A small, acidic protein poses an awkward chemical problem for a binder. Its carboxylates are well solvated and costly to bury, while its alanines and glycines offer little side chain to grip. The target here, a ferredoxin from Bacillales, has such a surface, with a site that includes a cysteine-bearing loop and parts of the neighboring helices.

Target sequence: MAKYTMVDKDTCIACGACGAAAPDLFDYDDEGIATAILDDNQGITEIDSDLEDDLLDAEEGCPTESIKVSNEPFHSHVGS

Starting binder, a helical miniprotein of 86 residues: SRRRERFFAQMRREEPRIVELLRRKVRSPEELTKEGIGELFRENGLDPQGPVAAGAAAAVRRVFGSEAVMQFAHGHREYLAEVRAQ

Folding the sequences together gives this model.
């Protein structure tokens, strides 16, 4: 099942938990707020199956539930 | 990994300490505003980023429940923005 991810930057508290769990999927901006790095937090890139366990660890480990995971892309450039 | 292990070890150490702070200093989750979080963090030397902040969110969940965690996240986000805007 395809998975997509993005960070809710409004609730991220810059704690670093997601980068500790999934360093290949998340990094931090200059303010320390997490970003899904494959697509600049757009949430439209299918996550490699090899990284899915790390993704789920990051989702589970985020104390503010800011790591969002979906089976559908989060944002579409086609829709309005 | 070693980075993951150190992060979560520190978070686990900090959580119970912050639980005690919350029980003494925060009467209700409505106090988890930018101002309330800022006062708590500054007075106790708490780093607003990193494993200490993660421990604080976990402590809020333990003391006040899951809905309070979202309130904490919003207030903490505003506090962090204030810290960076100086």
């Amino acid at each position: 099942m395809a998975k997509y991810t993005m960070v809710d930057k409004d609730t991220c508290i810059a704690c670093g938990a997601c980068g500790a769990a999934a360093p290949d999927l998340f990094d931090y901006d200059d303010e320390g707020i997490a970003t899904a790095i494959l697509d600049d937090n757009q949430g439209i890139t299918e996550i490699d199956s090899d990284l899915e366990d790390d993704l789920l660890d990051a989702e589970e480990g985020c104390p503010t539930e800011s790591i969002k995971v979906s089976n559908e892309p989060f944002h579409s450039h086609v829709g309005s | 990994s070693r980075r993951r292990e150190r992060f979560f070890a520190q978070m686990r150490r900090e959580e119970p300490r912050i639980v005690e702070l919350l029980r003494r200093k925060v009467r209700s989750p409505e106090e988890l505003t930018k101002e309330g979080i800022g006062e708590l963090f500054r007075e106790n030397g708490l780093d607003p980023q990193g494993p200490v902040a993660a421990g604080a969110a976990a402590a809020v969940r333990r003391v006040f429940g899951s809905e309070a965690v979202m309130q904490f996240a919003h207030g903490h986000r505003e506090y962090l923005a204030e810290v960076r805007a100086q």

All structures and outcomes below are computed by a model, so they are plausible but untested by experiment.

At the start, the binder's first helix lies over target A17, A20 and A21. Its third helix meets target C15, P63 and E65, and its fourth runs along target K9 to I13 toward E31. Each variant is made from the best design so far, called the parent, and compared with it. Substitutions are always in the binder.

The first variant combines F8W, A73R, R77E and R84A. In the parent, F8 rests on target A17 and A73 on target T11 and T64, while R77 hydrogen-bonds to the backbone of target K9 and R84 to that of target D30 and E31. The variant is predicted to bind worse, and the parent stays. The model cannot place it reliably, so its contacts are unknown. A glutamate beside target D10 may be repelled, though any of the substitutions could contribute.

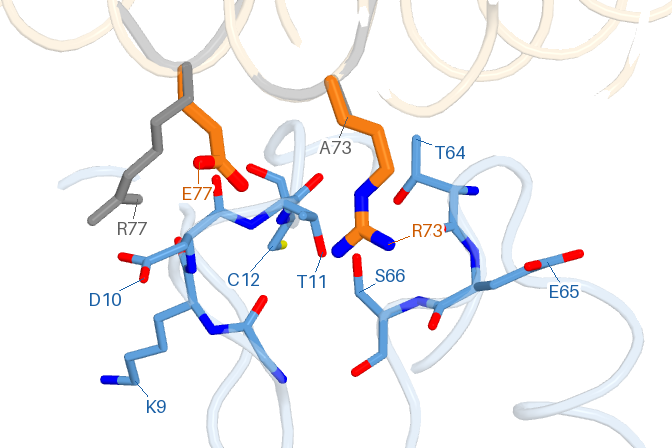
A73R and R77E laid onto the parent's pose near target K9, D10, T11 and T64, with old side chains gray, new ones orange and target residues blue. These views use one predicted model apiece and draw its polar contacts as dashes; the text goes by what most predictions agree on, which may be fewer bonds.

Next come D47E, in a loop with no steady target contact, and M70L, which replaces a methionine lying against target T64. The pair is predicted to be advantageous, and this variant becomes the parent. E47 remains uninvolved, and L70 only grazes target D10 and T11. These contacts do not explain the gain.

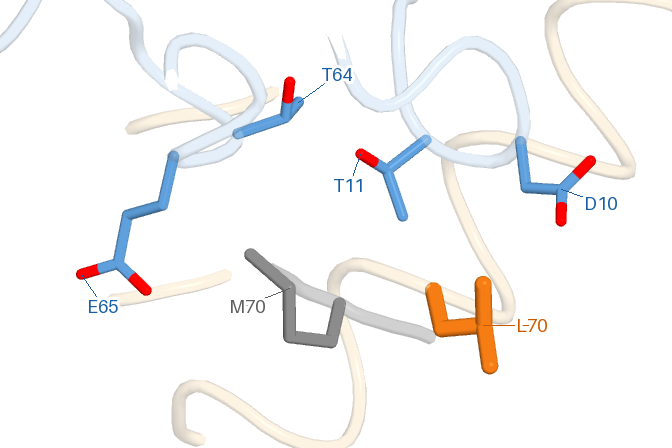
M70L with target D10, T11, T64 and E65.

V69H and A73V alter the fourth helix, where V69 touches target T64 and A73 touches target T11. A far weaker binder is expected, so both are dropped. No dependable pose emerges. Each substitution adds bulk against a threonine, which may hold the helix away from the target.

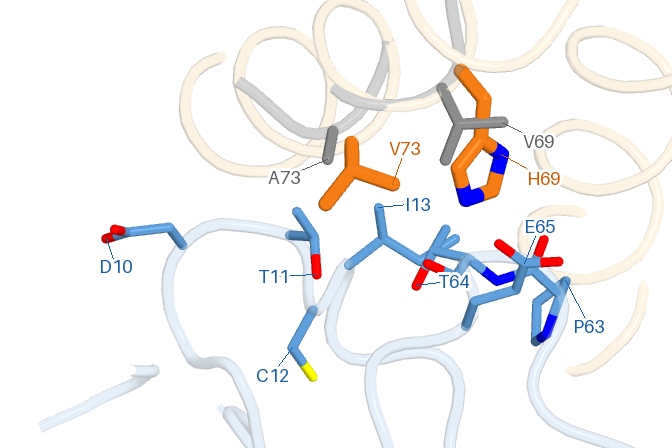
V69H and A73V laid onto the parent's pose near target T11, I13 and T64.

On the same helix, H74R replaces a histidine that hydrogen-bonds to the backbone of target D10, and H76M replaces one resting on target I13. This variant scores below the parent and is set aside. Its placement is uncertain. Trading compact rings for flexible chains may loosen the fit, but the two effects cannot be separated.

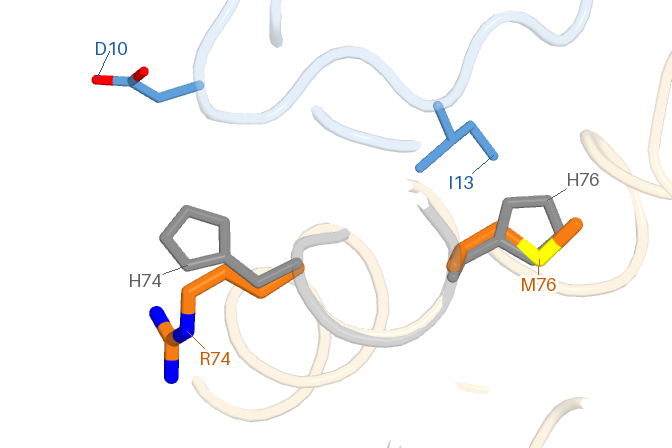
H74R and H76M with target D10 and I13.

Q49Y and G50N fall in the loop before the third helix. Q49 hydrogen-bonds to the backbone of target A14, and G50 makes a backbone-to-backbone hydrogen bond with target C15. The variant is predicted to bind far worse and is not kept. The model finds no settled arrangement for it. Glycine lets backbones approach closely, so a side chain here may interfere, as may the loss of the glutamine amide.

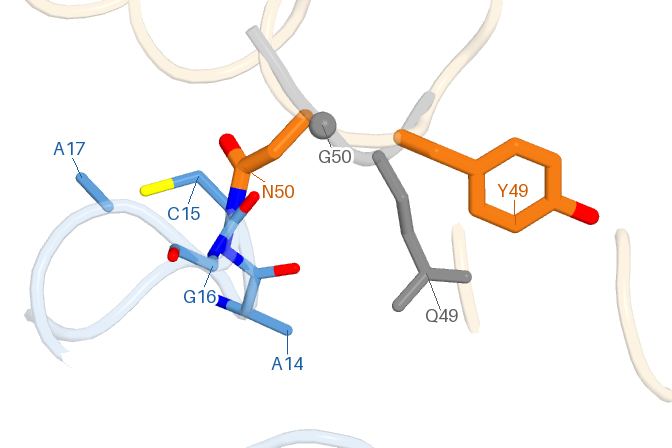
Q49Y and G50N laid onto the parent's pose beside target A14, C15, G16 and A17.

Another variant carries R61L, A73G, R77Y and L80F. R61 hydrogen-bonds to the backbone of target P63 and forms a salt bridge with target E65, while R77 bonds to the backbone of target K9 and D10. A73 touches target T11, and L80 brushes target I13, A14 and E31. The set is predicted to be severely damaging and is discarded. Without a trustworthy pose the cause is unclear, but removing arginines costs both hydrogen-bond donors and charge complementary to the target.

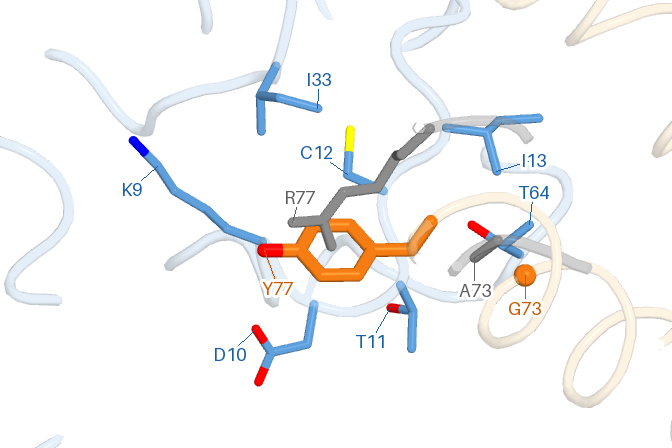
A73G and R77Y near target K9, D10, T11, I33 and T64.

H76Y, made alone, changes the ring that lies on target I13. It is predicted to bind better and gives the new parent. Y76 still rests on that isoleucine, while binder L70 now settles against target T11 and binder R77 gains a hydrogen bond to the backbone of target C12. The larger aromatic face probably covers the isoleucine better and may seat the whole helix more snugly. This would also fit the earlier loss in the variant with methionine here.

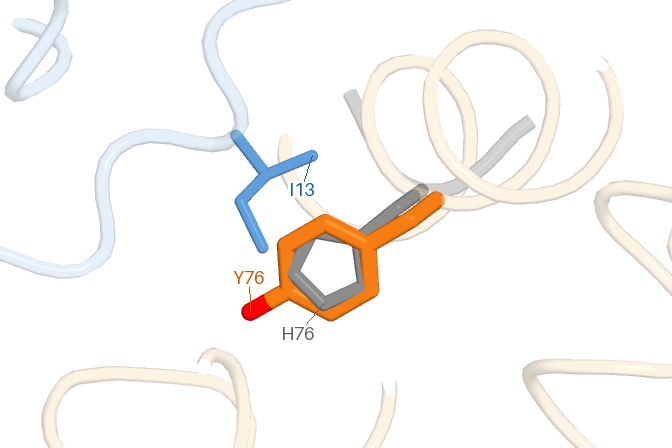
H76Y beside target I13.

A54Q and R77Q each introduce a glutamine. A54 sits against target C15, and R77 lies on target I33 while bonding to the backbone of target K9 and C12. The variant scores far below the parent, which is retained. No reliable complex is modelled. Glutamine may be too large for the alanine's place, too short to do the arginine's work, or both.

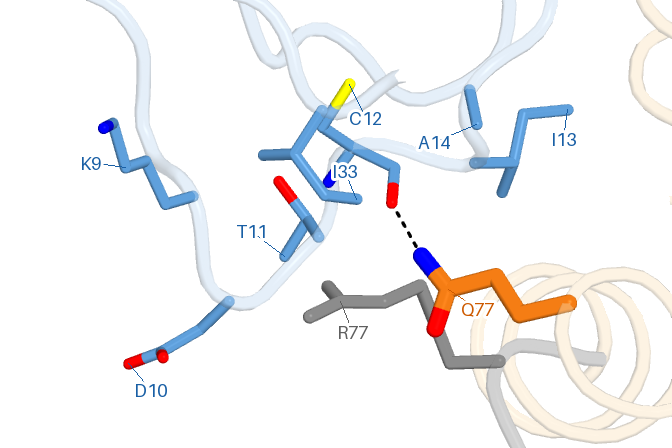
R77Q near target K9, C12, I13 and I33.

F7L, P51D, V69A and R84F are spread across the binder. F7 covers target C15, G16, A17 and A20, and P51 lightly touches target C15. V69 meets target T64, and R84 meets target E31. Predicted binding is much worse, and none is carried forward. The pose is unresolved. Smaller side chains at positions 7 and 69 may leave gaps, and the added aspartate and lost arginine both make the binder less suited to an acidic partner.

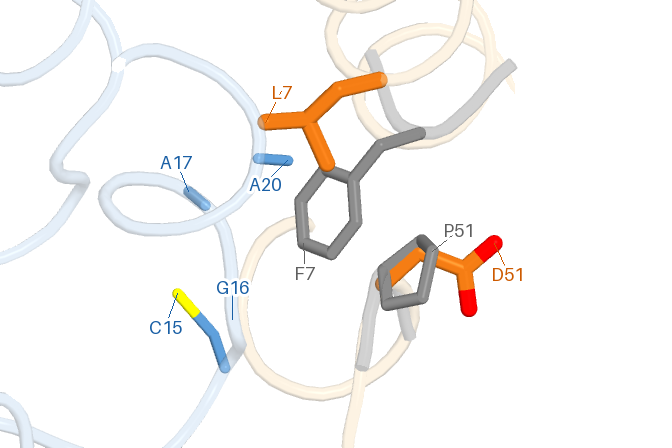
F7L and P51D with target C15, G16, A17 and A20.

P16R, V19A, K34R and G45R all replace residues with no steady target contact. Together they are expected to give a stronger binder, which takes over as parent. The new residues make no steady contact either, and binder F7 loses its contact with target C15, so the interface does not account for the result. Added positive charge could attract the target from a distance, or removing a proline could steady the first helix.

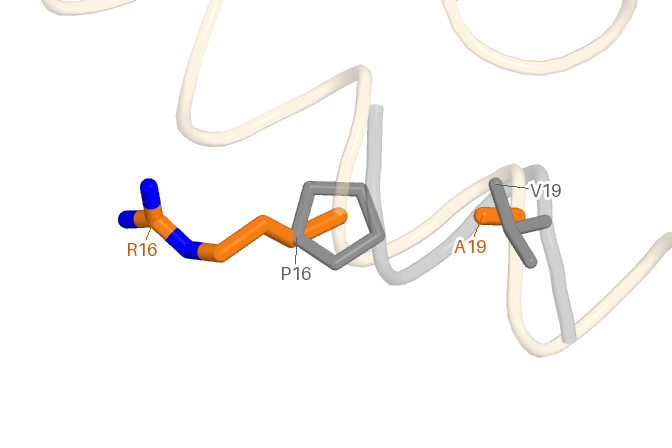
P16R and V19A, with no target residue close enough to be drawn.

F7M replaces the ring over target G16, A17 and A20, and R84N replaces the arginine that lies along target E31 and bonds to its backbone. The model predicts a much weaker binder, and the parent stands. It offers no firm placement. Methionine, like leucine before it, lacks a flat face for this shallow patch, but both variants also lose R84, so neither position can be singled out.

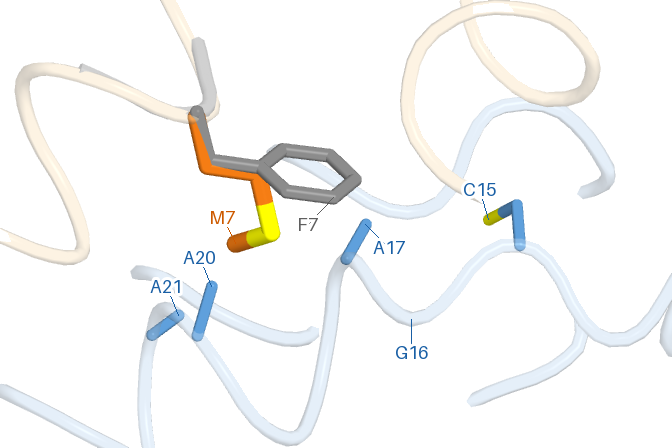
F7M laid onto the parent's pose over target G16, A17 and A20.

R77Q now appears with G50W. In this parent, G50 just skims target A14 and C15, while R77 keeps its contacts with target K9, C12 and I33. The variant is predicted to bind far worse and is rejected. W50 makes a backbone hydrogen bond with target C15 and spreads over target G16, A17 and A20. Q77 keeps the bond to target C12 and touches target I13, but loses target K9 and I33. Binder R4 also loses target A21 and its salt bridge with target D54, although binder F7 picks up target A21, and binder R4 and F8 press against target D57. The tryptophan may be displacing the first helix from the patch it shares with binder F7. New contacts need not repay those they disturb.

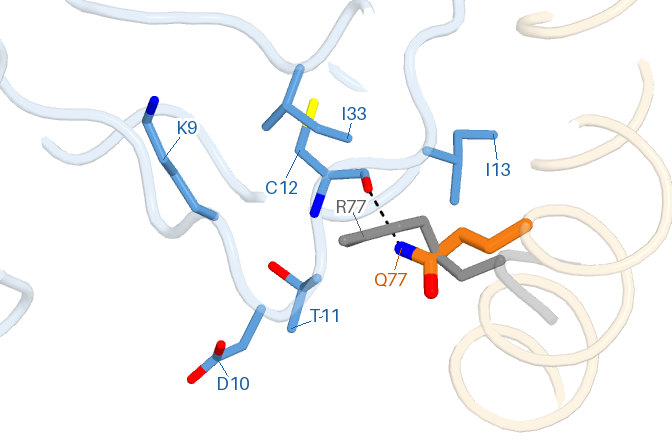
R77Q among target K9, C12, I13 and I33.

F8L, P51T, R61N and F72W are made together. F8 touches target A17, A21 and G61, and R61 bonds to the backbone of target P63. P51 and F72 make glancing contact with target C15 and I13, respectively. The combination scores well below the parent, by a large margin, and is abandoned. The model cannot settle on a pose. Lost aromatic coverage at position 8 and lost reach at position 61 are both plausible causes.

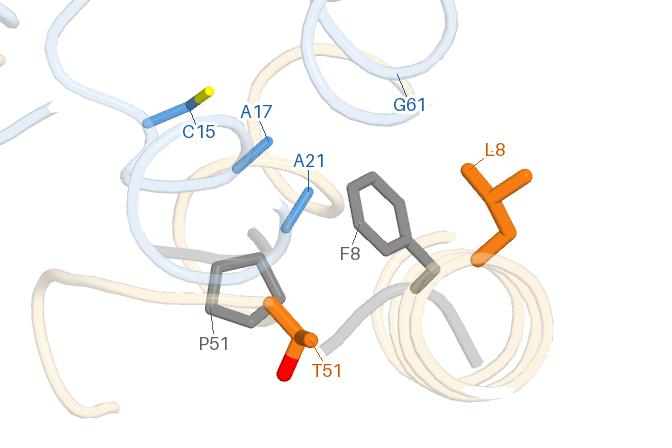
F8L and P51T with target C15, A17, A21 and G61.

M11H changes only the first-helix methionine that rests on target P63. It is predicted to be highly damaging, so methionine stays. Although the variant has no dependable pose, the loss belongs to this substitution alone. A flexible, nonpolar chain can probably mold itself to the proline ring, whereas histidine is rigid and carries polar nitrogens that need partners.

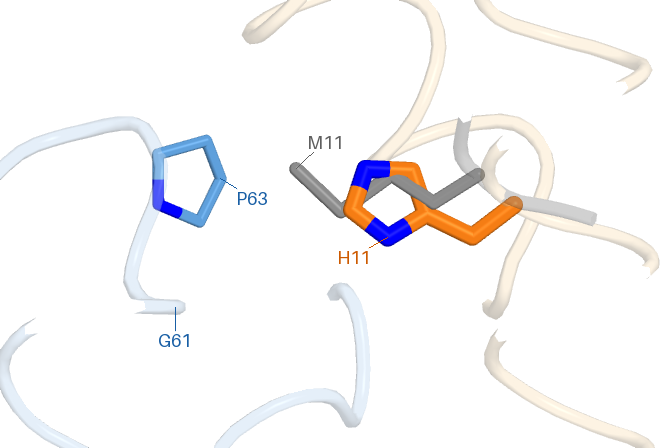
M11H beside target G61 and P63.

A54M, A57I, R61Y and A73V replace three alanines and an arginine. A54 touches target C15, A57 touches target P63, R61 bonds to the backbone of that proline, and A73 lightly meets target T11, I13 and T64. This variant is expected to be a far weaker binder and is not adopted. Its position on the target is undetermined. The alanines probably mark places where the helices come close to the target and leave little spare room.

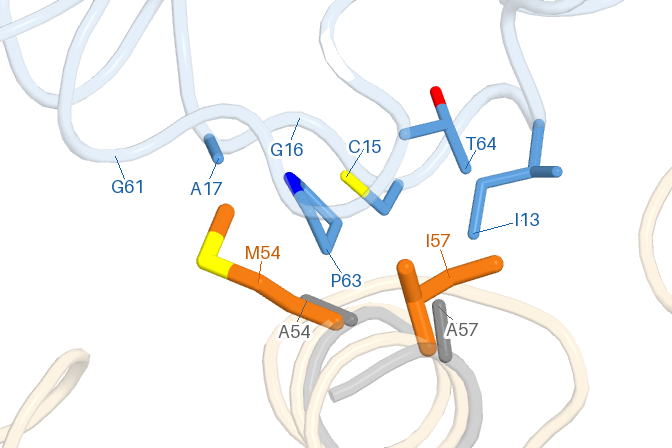
A54M and A57I laid onto the parent's pose near target C15, G61 and P63.

R4I and R61L exchange arginines for hydrocarbon side chains. R4 forms salt bridges with target D54 and D57, and both touches target A21 and bonds to its backbone. R61 bonds to the backbone of target P63. Binding is predicted to be far worse, leaving the parent unchanged. No credible pose is found. Neither replacement can pair with a carboxylate or a backbone carbonyl, which likely leaves those target groups without partners.

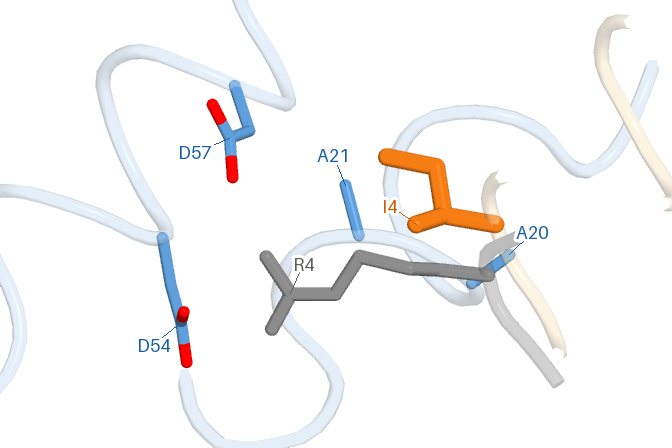
R4I with target A20, A21, D54 and D57.

R4K alters that same arginine at target A21, D54 and D57, and comes with L40F, at a second-helix position with no steady target contact. The variant scores above the parent and replaces it. K4 keeps the salt bridges and lies against target A20 and A21, though the backbone hydrogen bond is gone. F40 makes no steady contact. Positive charge therefore seems to matter more at position 4 than that hydrogen bond, but the gain could come from either substitution.

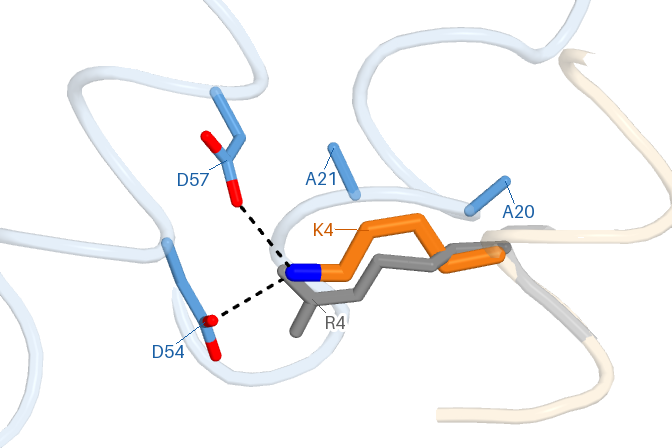
R4K with target A20, A21, D54 and D57.

This is the best design overall, carrying R4K, P16R, V19A, K34R, L40F, G45R, D47E, M70L and H76Y. It is predicted to bind far better than the starting binder, and its interface is modelled with confidence.

Final sequence: SRRKERFFAQMRREERRIAELLRRKVRSPEELTREGIGEFFRENRLEPQGPVAAGAAAAVRRVFGSEAVLQFAHGYREYLAEVRAQ

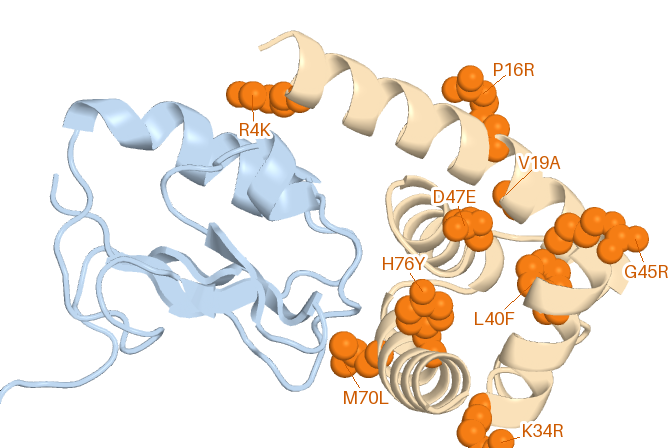
The final complex, with the target pale blue, the binder pale orange and side chains that differ from the start shown as orange spheres.

The predictions favor a binder that covers this target's nonpolar patches and meets its acidic groups with positive charge. The clearest evidence, from single substitutions, supports tyrosine at binder position 76 over target I13 and methionine at position 11 against target P63, each in preference to histidine. The rest is inferred from combined substitutions and modelled contacts. Binder F7 and F8 supply flat rings for the shallow surface around target A17. Binder K4 pairs with target D54 and D57, and R61 with target E65. Binder R77 reaches the backbone of target K9 and C12, and R84 that of target E31.

Where the proteins approach closely, the predictions favor small side chains: binder G50 and A54 at target C15, A57 at target P63, and A73 at target T11, with a modest valine at position 69 against target T64. They disfavor crowding these positions, replacing the first-helix phenylalanines, or exchanging the interface's positive residues for neutral or acidic ones. Substitutions outside the contact surface, including added arginines, accompany several predicted gains and are a promising place to vary the binder.